Biochemist: What is the target, and where does the binder sit?

Structural biologist: It is a transcription factor zinc-finger domain-containing protein from Methanomicrobiales, possibly just one domain of it. The binder, a nanobody, sits against a helix and the neighbouring strand and loop. All structures and binding effects here are computed predictions, not experimental measurements.

Biochemist: These are the sequences, numbered sequentially along each chain rather than by an antibody scheme.

Target: MNGVNSCPRCSGHAVFKIEPSGRSHKSGYFQCPNCGLKLGEVVATNAVPDSAIQEYAAISWDRKAQRWRPEDE

Starting nanobody: QVQLQESGGGLVQAGGSLRLSCAASGTSVSTNPSGWYRQAPGKERELVASIIISGGTEYADSVKGRFTISRDNAKNTVYLQMNSLKPEDTAVYYCAVYDRKSLESGIIYEYWGQGTQVTVSS

Folding the sequences together gives this model.
């Protein structure tokens, strides 16, 4: 589940992170540890398996990374 | 309209086997992750098995080696093969599909079946 495209800002390798989002939800996303770029955030209830969130977040990272432009920042 | 219909539950003796089916409509088991959960009386619902889009599977420790999740994309159906059943497997079993209606949305929609009873006698 770590096969996301390279970071579009710095070519680093983004890593999956997941954290609580309130008491009943969690948020998953990929973030480049080199430059901090964060793309592909997914919010789900605690019932959803982390692997499903990671898979969806990876798809979102790749799609958003393809369209990322420096001027968007 | 999303509908999930479980079938295959029933009464079985310890050591026996059952195969649960979850037929989906209005959502796709080939492009969305799915899972099986169970809930015994007085207990919290627990994840039993899940399968993600790429085919990766996860299992609760209590069922590893005994239960197998699978899917048939042509029939749009998810299965749970339950072998070596024990009385503690007695519960209502629910299937779920986690559908992200849009690739642009960060929101996952949860769809649940009505449940099928599995009773394992000692």
């Amino acid at each position: 589940m770590n096969g996301v495209n390279s970071c579009p800002r710095c070519s680093g390798h983004a890593v999956f992170k997941i954290e609580p989002s309130g008491r009943s939800h969690k948020s998953g996303y990929f973030q480049c540890p080199n430059c901090g770029l964060k793309l592909g955030e997914v919010v789900a209830t605690n019932a959803v398996p982390d692997s499903a969130i990671q898979e969806y977040a990876a798809i979102s990272w790749d799609r958003k990374a393809q369209r990322w432009r420096p001027e968007d920042e | 309209q999303v509908q999930l219909q479980e079938s295959g539950g029933g009464l079985v003796q310890a050591g026996g086997s059952l195969r649960l089916s979850c037929a989906a409509s209005g959502t796709s088991v080939s492009t969305n992750p799915s899972g099986w959960y169970r809930q015994a009386p007085g207990k919290e619902r627990e994840l039993v098995a899940s399968i993600i889009i790429s085919g990766g599977t996860e299992y609760a420790d209590s069922v590893k080696g005994r239960f197998t999740i699978s899917r048939d994309n042509a029939k749009n159906t998810v299965y749970l093969q339950m072998n070596s059943l024990k009385p503690e497997d007695t519960a209502v079993y629910y299937c779920a599909v986690y559908d992200r209606k849009s690739l642009e949305s960060g929101i996952i929609y949860e769809y649940w079946g009505q449940g099928t009873q599995v009773t394992v006698s000692s």

What happens with E58D+Y98P+I108L?

Structural biologist: The binder's Glu58, in CDR2, hydrogen-bonds to target Ser51. In CDR3, Tyr98 rests on target Val48 and Pro49 and bonds through its backbone to Tyr56, while Ile108 lies against target Val42, Ala44 and Tyr56. The modelled interface deteriorates sharply, and no reliable binding position emerges. Proline removes both a ring and a backbone NH, making it a suspect, but the three effects cannot be separated.

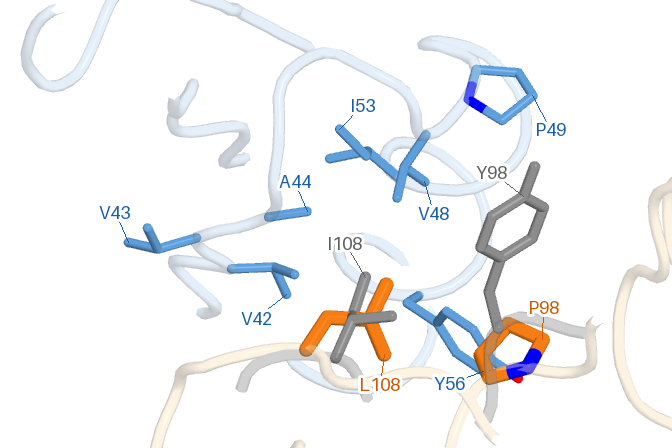
I108L and Y98P near target Val42, Val48, Pro49 and Tyr56, with old side chains gray, new ones orange and target residues blue. The close-ups each come from a single predicted structure, whose polar contacts are dashed; some don't hold up in repeat predictions, and the text doesn't count them.

Biochemist: And G56S?

Structural biologist: The binder's Gly56, in CDR2, makes no lasting contact with the target. The modelled interface is essentially unchanged. Serine finds no partner either, so the starting design stays.

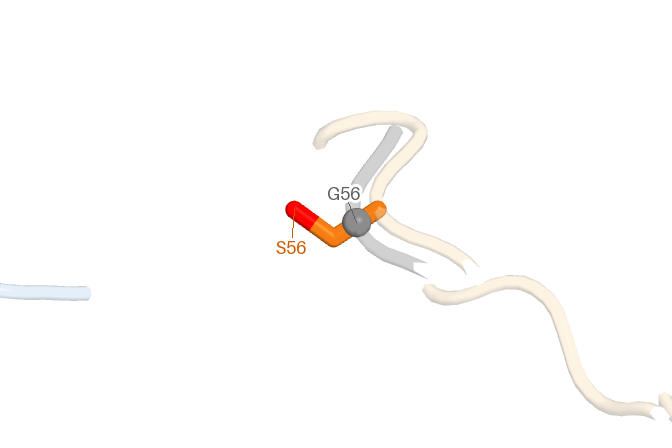
G56S, with no target residue close enough to draw.

Biochemist: What about E58D alone?

Structural biologist: This shortens the side chain that bonds to target Ser51. Predicted binding stays about the same. Aspartate loses the bond, which therefore seems dispensable, and this points toward Y98P, I108L or the combination as the cause of the earlier collapse.

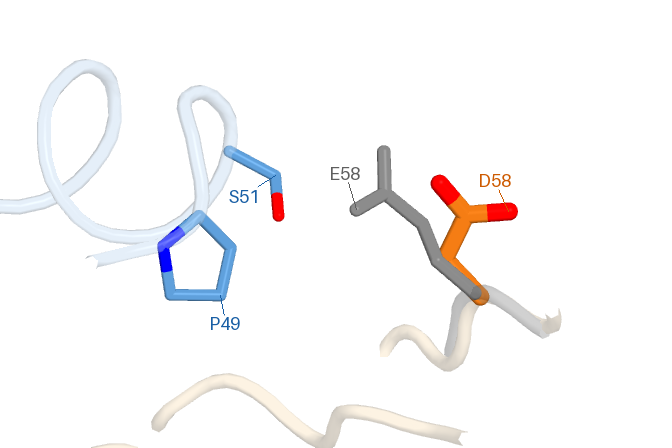
E58D beside target Pro49 and Ser51.

Biochemist: What does P33A do?

Structural biologist: Pro33, in CDR1, sits against Ala52 and Tyr56 of the target helix. The variant is expected to be a much stronger binder and becomes the best design so far. Ala33 still touches Tyr56 and adds a backbone hydrogen bond to it, plausibly because alanine has the NH that proline lacks. The gain comes despite lost bonds from binder Asn32 to target Tyr56 and from binder Arg100 to target Ser60.

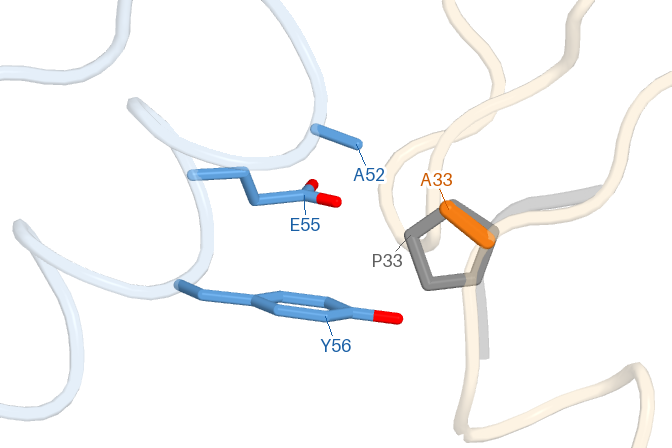
P33A beside target Ala52, Glu55 and Tyr56.

Biochemist: With Ala33 in place, how does L103I fare?

Structural biologist: Leu103, in CDR3, leans on target Ile59 and Arg63. The modelled interface holds steady. Isoleucine touches the same residues, so either shape seems to fit, and leucine stays.

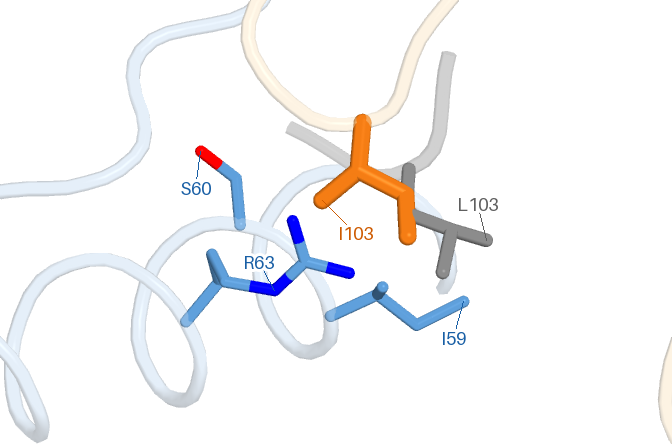
L103I near target Ile59, Ser60 and Arg63.

Biochemist: What about G106F?

Structural biologist: Gly106, in CDR3, forms a backbone-to-backbone hydrogen bond with Val43 in the target strand. Expected binding hardly moves. Phenylalanine keeps the bond and rests on Val43, but binder Ala33 and Leu103 lose some packing, perhaps cancelling any benefit. Glycine stays.

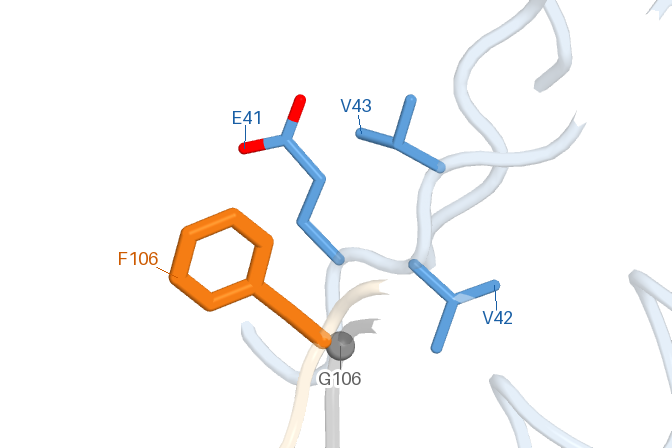
G106F beside target Glu41, Val42 and Val43.

Biochemist: And R100L?

Structural biologist: Arg100, in CDR3, now just lies against target Tyr56. The modelled interface improves, making this the best design so far. Leu100 touches both Tyr56 and Val42 of the target, a nonpolar patch that probably suits leucine better than a charged group. Binder Asn32 regains its bond to Tyr56 and Leu103 gains a backbone bond to target Lys64, although binder Glu104 loses its salt bridge to target Arg63.

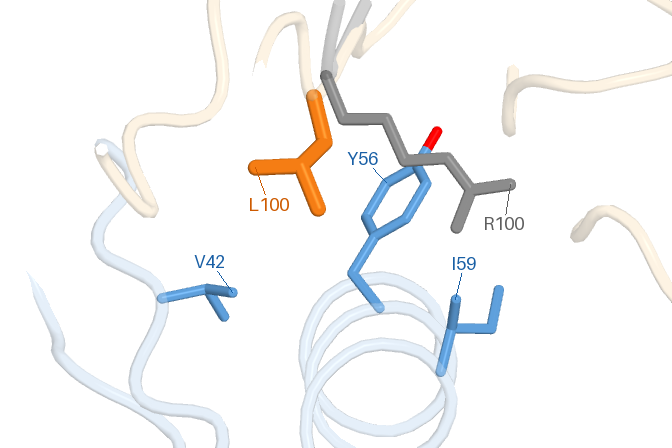
R100L near target Val42, Tyr56 and Ile59.

Biochemist: With Ala33 and Leu100 carried forward, what does G106L do?

Structural biologist: It again replaces the glycine that pairs with target Val43. This variant is expected to be a weaker binder and is dropped. Leu106 touches target Glu41 and loses the Val43 bond, and the bonds just gained by binder Asn32 and Leu103 disappear. Phenylalanine was tolerated in the earlier background, so lost strand pairing is a likelier explanation than bulk alone.

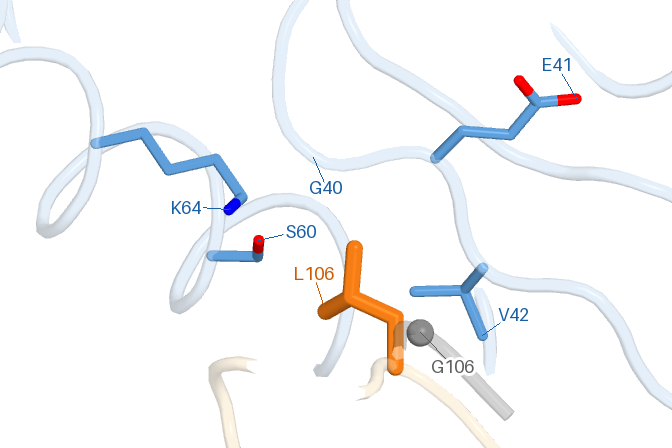
G106L near target Glu41, Val42 and Lys64.

Biochemist: How about I52V+E58F+L100I?

Structural biologist: The binder's Ile52, in CDR2, covers target Ser51, Ala52 and Glu55. Glu58 bonds to target Ser51, and Leu100 spans target Val42 and Tyr56. The modelled interface deteriorates, so these mutations are not kept. Val52 retains its partners, Phe58 finds none, and Ile100 misses Val42. Thinner packing may contribute, but no single mutation can be blamed.

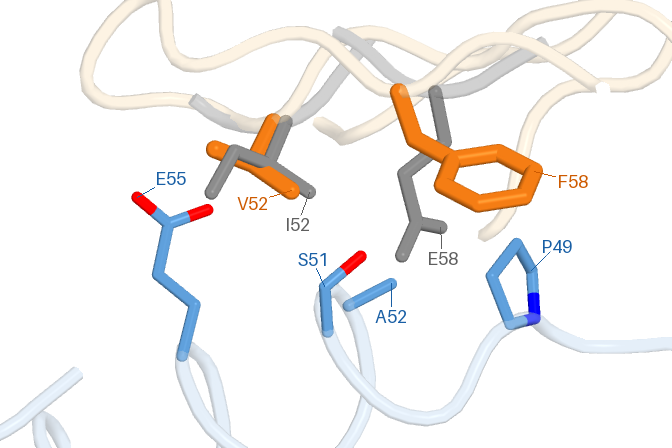
I52V and E58F near target Pro49, Ser51, Ala52 and Glu55.

Biochemist: What happens with S54G?

Structural biologist: Ser54, in CDR2, bonds to target Glu55 through both backbone and side chain. Predicted binding is much the same. Glycine keeps the backbone bond, suggesting that the hydroxyl adds little. Serine stays.

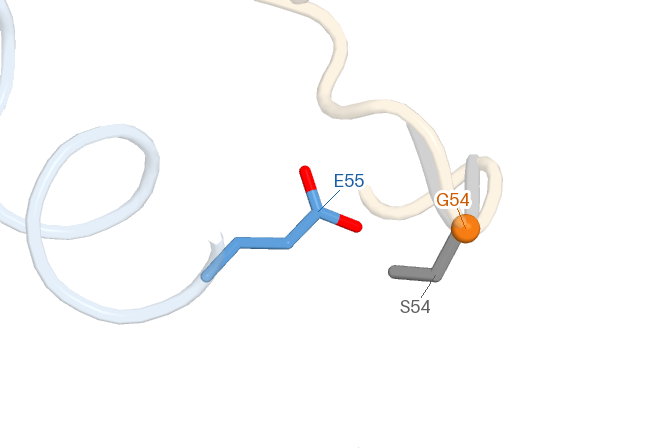
S54G beside target Glu55.

Biochemist: And I107W?

Structural biologist: Ile107, in CDR3, only grazes target Val43. The modelled interface is no better or worse. Tryptophan rests on target His25 and Val43, but these extra contacts bring no evident benefit, and it is not adopted.

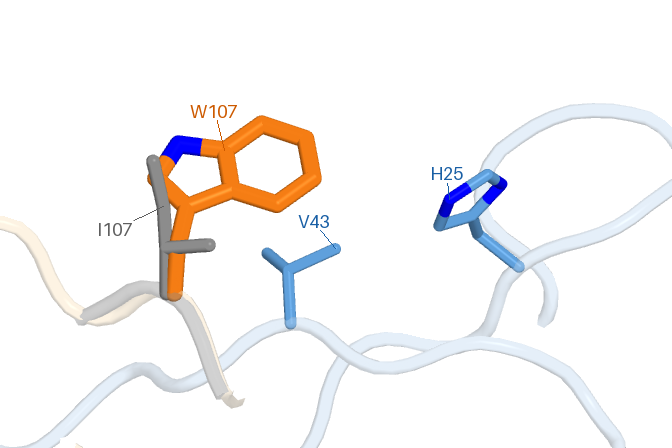
I107W beside target His25 and Val43.

Biochemist: What about T31F?

Structural biologist: Thr31, in CDR1, has only a glancing contact with target Tyr56. Expected binding is unaffected. Phenylalanine is just as marginal, apparently too far out to help, so threonine remains.

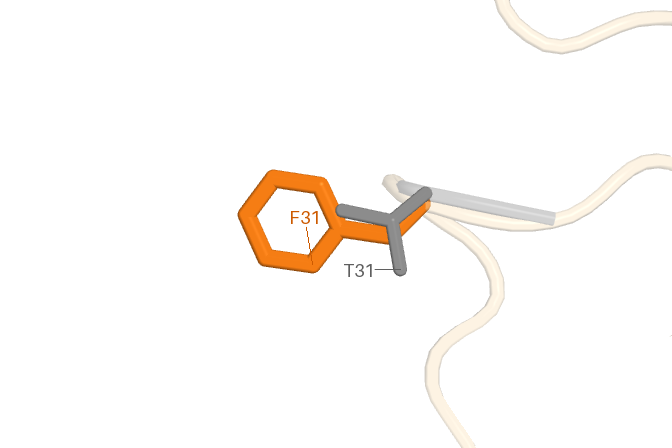
T31F, with no target residue near enough to show.

Biochemist: What does I53W do?

Structural biologist: The binder's Ile53, in CDR2, nestles against target Glu55 and Tyr56, with a backbone bond to Glu55. The variant is expected to be a far weaker binder and is set aside. Tryptophan keeps the bond but trades Tyr56 for target Ile59, while binder Leu103 and Glu110 lose contacts. The large ring probably fits poorly and shifts the whole nanobody.

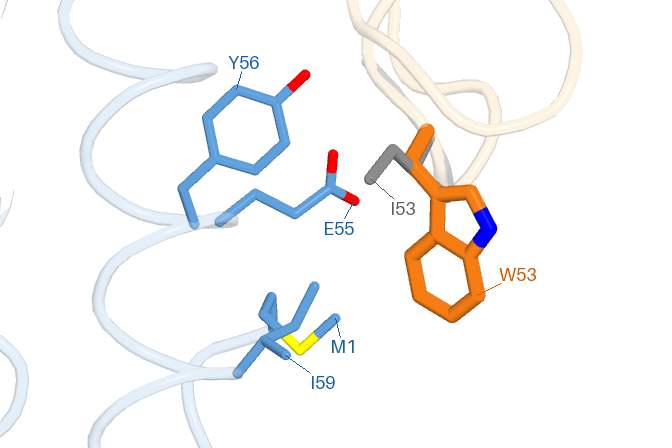
I53W among target Met1, Glu55, Tyr56 and Ile59.

Biochemist: And Y98R+L100H+L103V?

Structural biologist: Tyr98 covers target Val48 and Pro49, and Leu100 covers target Val42 and Tyr56. Leu103 touches target Ser60 and Arg63 and bonds to Lys64. The modelled interface deteriorates greatly, and the best design so far stands. Arg98 loses Pro49, His100 loses Val42, and Val103 moves its backbone bond to Ser60. Putting polar groups on nonpolar patches is a plausible cause, though none of these mutations is isolated.

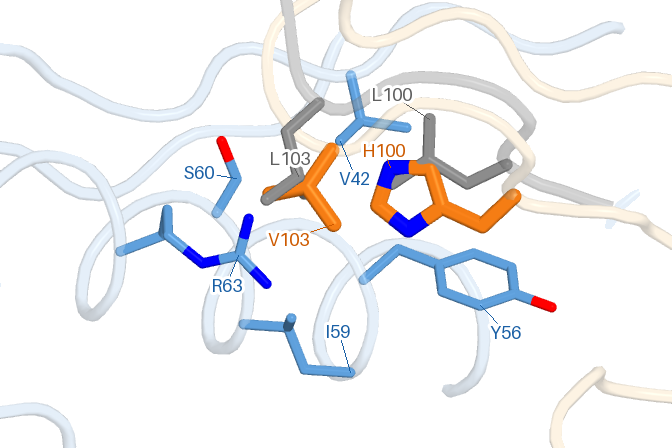
L103V and L100H near target Val42, Tyr56, Ser60 and Arg63.

Biochemist: How does D99E+L103I+E110P fare?

Structural biologist: All three are in CDR3. Asp99 brushes target Tyr56, and Leu103 meets target Ser60, Arg63 and Lys64. Glu110 bonds to target Thr45 and rests on Thr45 and Val48. The variant is expected to be a stronger binder and becomes the best design so far.

Glu99 remains marginal, Ile103 lies against the same three residues without the Lys64 bond, and Pro110 gives up the Thr45 bonds. Binder Leu100 loses target Val42, but new packing joins binder Tyr98 to target Ala52, binder Ile108 to target Ile53, and framework Trp112 to target Ala47. The loop may settle more snugly, perhaps stiffened by proline. L103I alone was neutral earlier, but the credit here cannot be assigned to any one mutation.

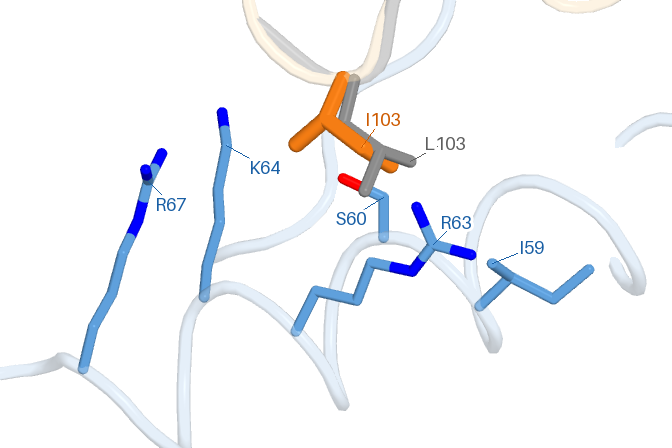
L103I near target Ser60, Arg63 and Lys64.

Biochemist: On that background, what about I52R?

Structural biologist: Binder Ile52 still covers target Ser51, Ala52 and Glu55. The modelled interface stays level. Arginine gains a hydrogen bond to Ser51 and loses Ala52, apparently an even trade, so isoleucine stays.

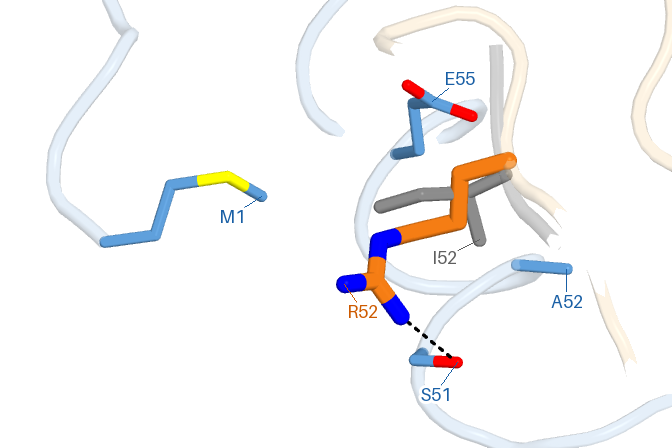
I52R near target Ser51, Ala52 and Glu55.

Biochemist: Which design is best overall?

Structural biologist: The one carrying P33A+D99E+R100L+L103I+E110P. It is expected to be a much stronger binder than the start, and its interface is predicted with confidence.

Final nanobody: QVQLQESGGGLVQAGGSLRLSCAASGTSVSTNASGWYRQAPGKERELVASIIISGGTEYADSVKGRFTISRDNAKNTVYLQMNSLKPEDTAVYYCAVYELKSIESGIIYPYWGQGTQVTVSS

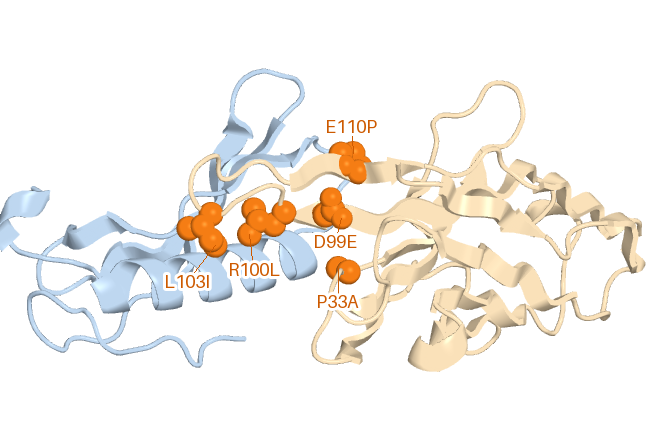
The whole final complex, with the target pale blue, the binder pale orange and the side chains that differ from the start as orange spheres.

Biochemist: So what does this target want from a binder?

Structural biologist: The predictions favor a close fit around target Tyr56. On the binder, that means alanine with its free backbone NH at 33, leucine rather than arginine at 100, and isoleucine rather than tryptophan at 53. Tyr98 and Ile108 cover the adjoining nonpolar surface and seem worth keeping, although they were only changed in combinations. Leucine or isoleucine suits 103, against the target helix. Backbone bonds from binder 53 and 54 to target Glu55, and from binder 106 and 108 to target Val43, flank this core.

The side-chain hydrogen bonds at binder 54 and 58 appear optional, and aromatic rings at 31, 106 or 107 bring no predicted gain. The predictions argue against proline at 33, excess bulk at 53, changes at 106 that break the strand pairing and, less certainly, proline at 98 or polar replacements at 98 and 100.